The target was a Bradyrhizobium protein containing a uracil-DNA glycosylase-like domain, and the sequence used may represent only one domain of it. The site combined a helical surface with neighboring loops and the C-terminal tail. The binder was a nanobody of 125 residues, numbered sequentially along its chain rather than by an antibody convention. All structures and outcomes described here were computed, and none was measured in an experiment.

Target sequence: MDKAKALLELVAKRRRETHTQYHHFHSFDGGIWDFDYVVPWTKSACNLNARLMIIGQDWASEEFLRSPKNNKPDRIAARKATGQDEKLRTNRRLKELLEKHFSLSFSETYATDVFVFIKPGDMGTNIPKPDMLYCACKYTFPQIDQVQPVMAICLGAATFNSLREALKYPAMPFKEACEPSPHTVYSRTRTEIFGVPHTGFRGESNAGGMENVDRIWARLAEHFSNKHSSTPSTLVQPPPDHPCG

Starting nanobody: QVQLVESGGGLVQAGGSLRLACIASGRSVSFYSMAWFRQAPGKEREFVAAIRGYDDTIYYGESVKGRFTISRDNAKNTVYLQMNRLKPEDTAVYFCAAAILFDSVSSLEKQVDFWGQGTQVTVSS

In the starting model, the nanobody's first binding loop, CDR1, placed F31 among target residues H19, Q21, Y22, F117, D131 and Y134. From CDR2, Y54 lay between a target helix and the tail, while CDR3 reached P130, L133, K168 and C244. Each variant was compared with the working design, the best one found up to that point.

## Variant 1: G26D and I100L

G26, in CDR1, only grazed the target's Q21, while I100, in CDR3, rested against P130 and L133. With G26D and I100L, the modelled interface deteriorated, and no reliable binding pose emerged. Aspartate may have restricted a backbone that needed glycine's freedom, or leucine's different branching may have fitted the hydrophobic patch less well.

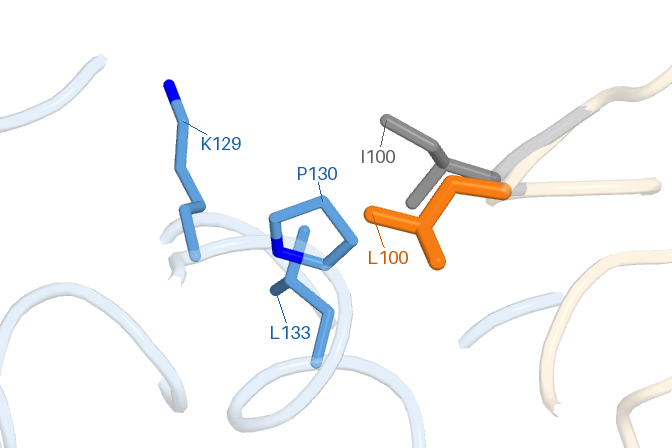
I100L near target K129, P130 and L133, with the variant overlaid on the earlier pose; in close-ups the old side chain is gray, the new one orange and the target's residues blue. Here and below, any dashes link polar atoms that lie close in one sampled model; the text counts only contacts that most of the models share.

## Variant 2: Y54F and D103F

Y54 packed against the target's Y134, C137, K138 and C244 and hydrogen-bonded to the backbone of G245. In CDR3, D103 formed a salt bridge with the target's K168. The variant carrying Y54F and D103F ranked lower and could not be placed with confidence. Phenylalanine can supply neither polar interaction, but either loss, or simply a poor fit of the ring at 103, could have been responsible.

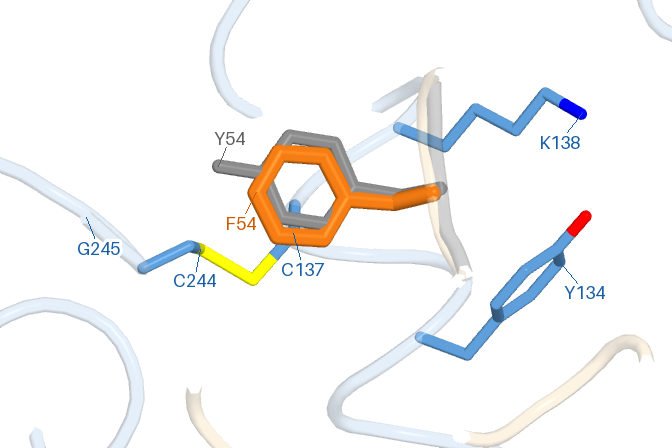
Y54F beside target Y134, C137, K138, C244 and G245, with the variant overlaid on the earlier pose.

## Variant 3: R27S and L101G

R27S replaced a CDR1 arginine that lay on the target's P128 and paired with D131. L101G replaced a CDR3 leucine that touched C244. This pair ranked lower, leaving the pose uncertain. Both replacements removed side-chain bulk from the interface, and glycine may also have loosened CDR3.

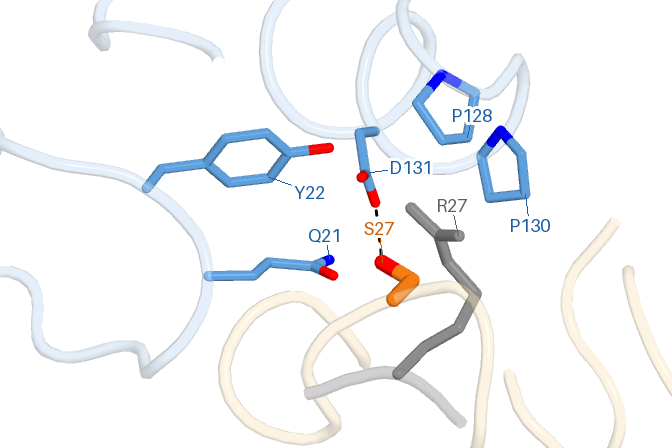
R27S with target Q21, Y22, P128, P130 and D131.

## Variant 4: S28H and Y54I

The backbone of S28, in CDR1, hydrogen-bonded to the target's Q21, and Y54 bridged the helix and tail. After S28H and Y54I, the modelled interface deteriorated and had no dependable geometry. Isoleucine lacks tyrosine's flat ring and polar tip, which was a plausible cause, although histidine could also have crowded CDR1.

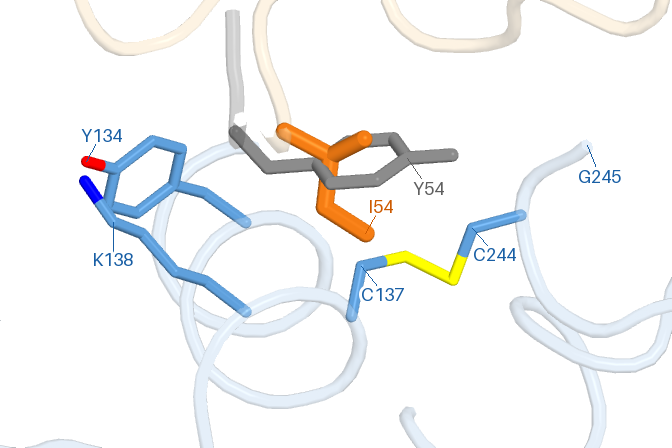
Y54I near target Y134, C137, K138, C244 and G245, with the variant superimposed on the earlier pose.

## Variant 5: Y32F and L101Y

Y32F altered a CDR1 ring that sat against the target's P130, and L101Y altered the leucine beside C244. The result ranked lower, without a convincing pose. Since phenylalanine retained the ring at 32, the bulkier residue at 101 was the likelier problem, though the two effects were not separated. The starting nanobody remained the working design.

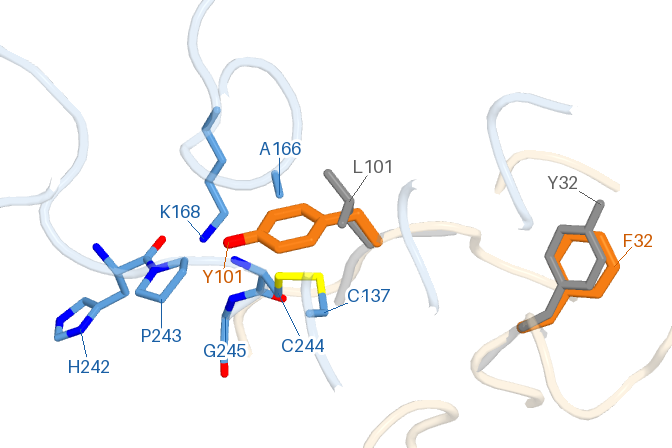
L101Y and Y32F, with target C137, A166, K168 and H242 to G245 drawn and the variant overlaid on the earlier pose.

## Variant 6: Y54W and F102R

Y54W changed the ring between the target's helix and tail, while F102R changed a CDR3 residue that merely brushed C244 and G245. The modelled interface improved. W54 kept the packing against Y134, C137, K138 and C244, extended it to H242 and G245, and hydrogen-bonded to H242 instead of G245. R102 made a backbone hydrogen bond to the target's K168.

Tryptophan offers a broader face than tyrosine while still donating a hydrogen bond, which probably suited this partly polar surface. Both residues made new contacts, however, so neither could take sole credit. Both entered the working design.

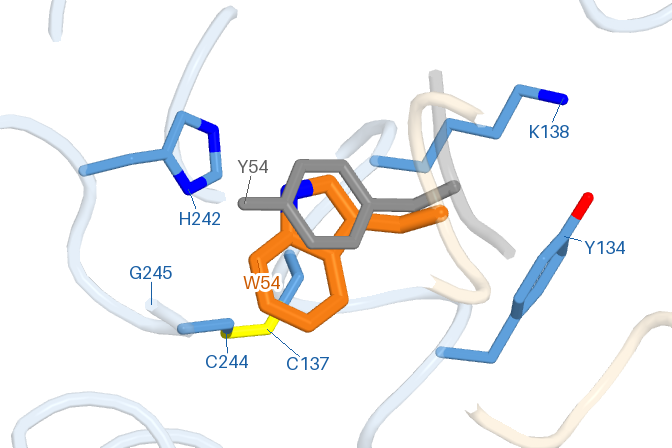
Y54W among target Y134, C137, K138, H242, C244 and G245.

## Variant 7: F31I and W54E

F31 filled the cluster around the target's Y22, F117 and Y134, and W54 covered the adjoining helix and tail. Introducing F31I and W54E made the modelled interface deteriorate sharply, and no trustworthy pose remained. Two broadly packed rings had been removed at once. Glutamate might in principle have paired with the target's K138, but it probably could not replace so much nonpolar surface.

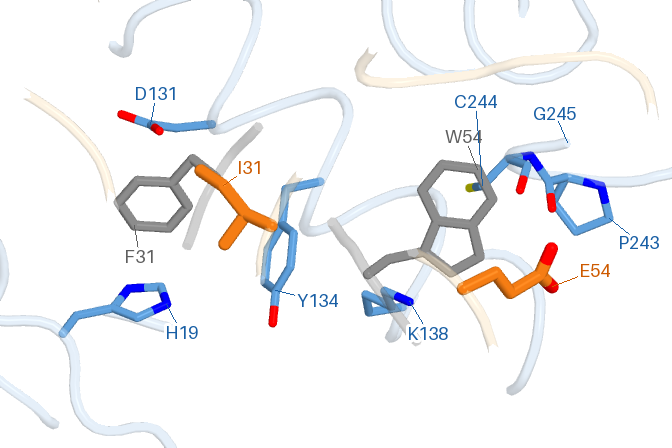
F31I and W54E with target H19, D131, Y134, K138 and P243 to G245.

## Variant 8: R27N and G53I

R27 contacted the target's P128 and D131, whereas G53, in CDR2, only skimmed Y134. With R27N and G53I, the variant ranked far lower and its placement was unreliable. Asparagine could not preserve the salt bridge, and a branched side chain at 53 may have distorted the loop that presented W54.

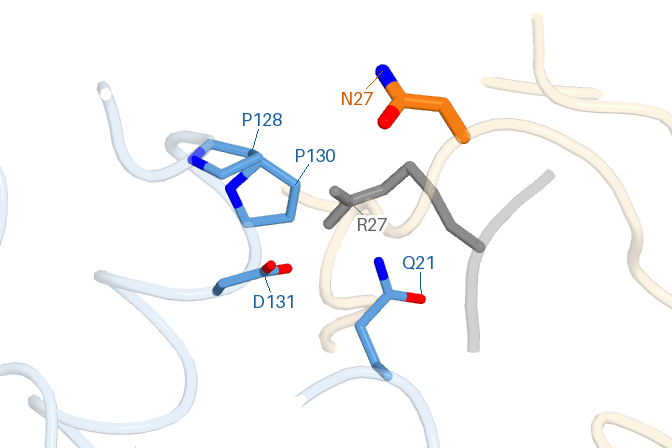
R27N near target Q21, P128, P130 and D131, with the variant superimposed on the earlier pose.

## Variant 9: R52L and R102Q

By this stage R52, in CDR2, had only marginal contact with the target's C244 and G245, and R102 had its backbone hydrogen bond to K168. R52L and R102Q together ranked far lower, yielding no confident pose. The sparse original contacts did not explain so large an effect. The loss of positive charge near the target's C-terminus was one possibility.

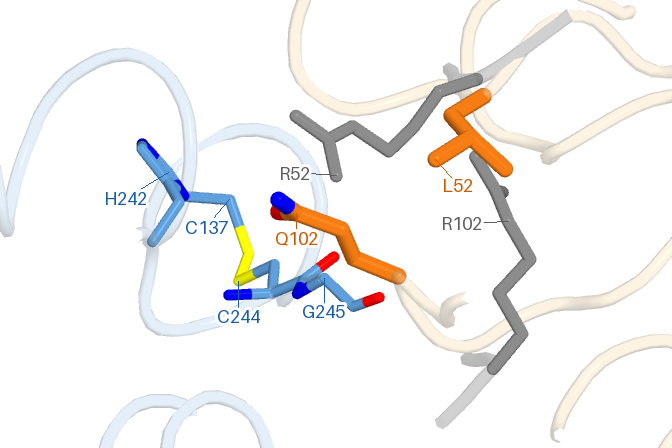
R102Q and R52L with target C137, H242, C244 and G245, the variant overlaid on the earlier pose.

## Variant 10: W54F and S107G

W54F replaced the tryptophan that packed on the target's helix and hydrogen-bonded to H242. S107G replaced a CDR3 serine with no consistent target contact. The modelled interface deteriorated markedly, and the binder's position became uncertain. Phenylalanine is smaller and has no hydrogen-bond donor, so the change at 54 was the more likely cause.

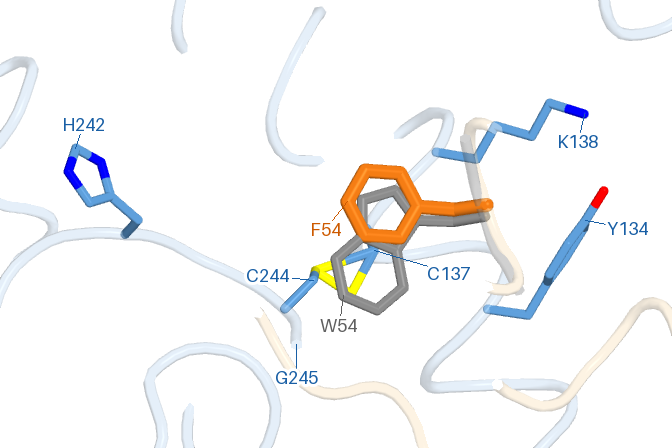
W54F beside target Y134, C137, K138, H242, C244 and G245.

## Variant 11: L101P and D103L

In the working design, L101 now lay against the target's L133, and D103 still paired with K168. The combination of L101P and D103L ranked far higher. The pose shifted, with P101 packing on P130, L133 and Y134. L103 settled against C137, F141 and L167, and its backbone hydrogen-bonded to that of A166. The binder's R102 gained packing on A166, and S106 gained hydrogen bonds to K168. In exchange, S28 lost its bond to Q21, F31 left F117, and W54 left C244.

Proline may have stiffened the loop in a useful shape, while leucine reached a hydrophobic patch poorly suited to aspartate. Together these apparently outweighed the salt bridge, and both replacements were carried forward.

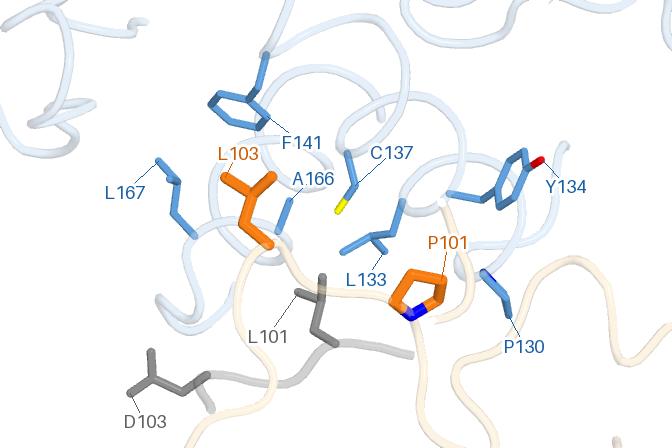
D103L and L101P against target P130, L133, Y134, C137, F141, A166 and L167, with the old binder overlaid on the new pose.

## Variant 12: P101F and S104D

P101 nestled against the target's P130, L133 and Y134, while S104, in CDR3, was only lightly in touch with K168. Under P101F and S104D, the modelled interface deteriorated greatly. F101 retained only L133, and D104 made no steady contact despite the nearby lysine. The binder's I100 lost L133, and R102 lost its packing on A166 and K168. The contacts given up in the previous variant returned, but did not compensate. This pattern suggested that the compact proline had helped seat CDR3, although aspartate may have contributed to the disruption.

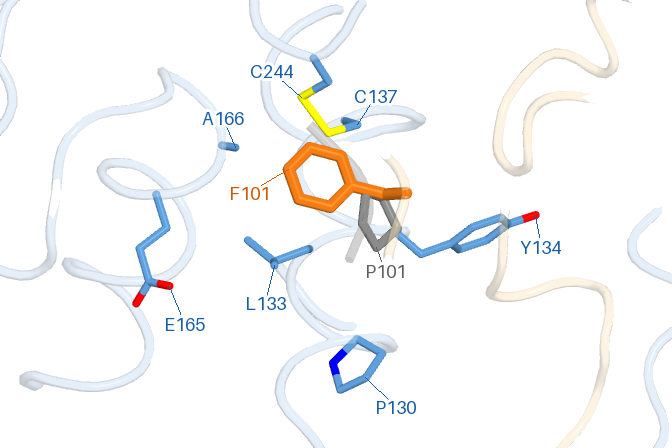
P101F with target P130, L133, Y134, C137, E165, A166 and C244.

## Variant 13: Y32Q and S104G

Y32 rested on the target's P130, and S104 grazed K168. The variant with Y32Q and S104G ranked lower. Both new residues kept those same contacts, and F31 regained F117, but the binder's S106 lost its hydrogen bonds to K168. Glycine may have made this stretch of CDR3 too mobile, and glutamine may have covered the proline less well than an aromatic ring.

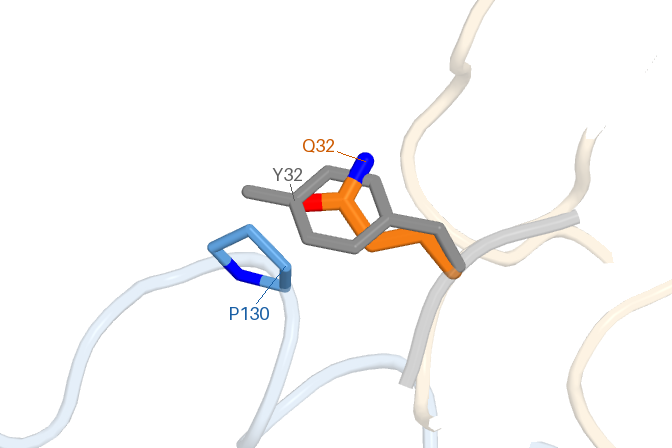
Y32Q against target P130.

## Variant 14: S104T and S107G

S104T changed the serine at the edge of the target's K168, and S107G changed the serine that lacked a steady partner. The modelled interface improved greatly. T104 hydrogen-bonded to K168 and packed on D241, while G107 formed a backbone-to-backbone hydrogen bond with P243. Elsewhere, the binder's S30 bonded to Q21, F31 regained F117, and framework residue F47 met H242. R27 lost its salt bridge with D131, and Q111 lost its packing on K168.

Threonine keeps a hydroxyl while adding a methyl group, and glycine probably let the loop approach the tail closely. The success of this pair also pointed to W54F as the main fault in variant 10, although the surrounding loop had since changed. Both replacements were kept.

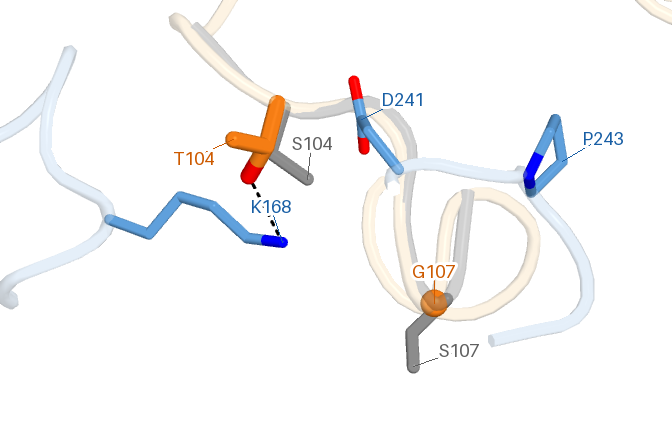
S104T and S107G with target K168, D241 and P243.

## The final design

Variant 14 was the best design overall. It carried Y54W, L101P, F102R, D103L, S104T and S107G, ranked far higher than the start, and had a confidently predicted interface.

Final nanobody: QVQLVESGGGLVQAGGSLRLACIASGRSVSFYSMAWFRQAPGKEREFVAAIRGWDDTIYYGESVKGRFTISRDNAKNTVYLQMNRLKPEDTAVYFCAAAIPRLTVSGLEKQVDFWGQGTQVTVSS

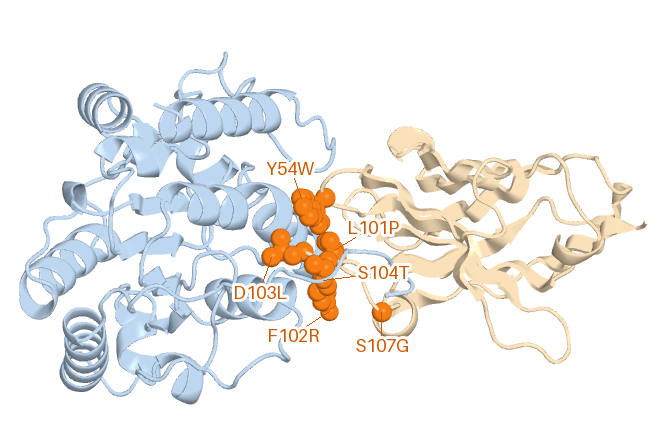
The whole final complex, with the target in pale blue, the binder in pale orange and the side chains that differ from the start as orange spheres.

## What the predictions favored

On the target's helical face, the predictions favored aromatic residues at binder positions 31, 32 and 54: phenylalanine in the cluster around Y22 and F117, tyrosine on P130, and tryptophan across Y134, C137 and K138. Beside these, they favored nonaromatic hydrophobic residues in CDR3, with I100 and P101 over P130 and L133, and L103 against C137 and F141.

Toward K168 and the tail, the preference was for polar side chains and close backbone contact. R102 reached the backbone of the target's E165, T104 and S106 bonded to K168, and G107 met P243. The binder's R52 and Y59 engaged D241, while F47 packed along H242 to C244. The starting salt bridges to D131 and K168 proved dispensable.

Changes to avoid included shrinking the rings at 31 or 54, an aromatic residue or glycine at 101, aspartate or glycine at 104, bulk at 53, and removing the arginines at 52 and 102 together. Because every replacement was tested in a pair, these remained inferences about predicted binding.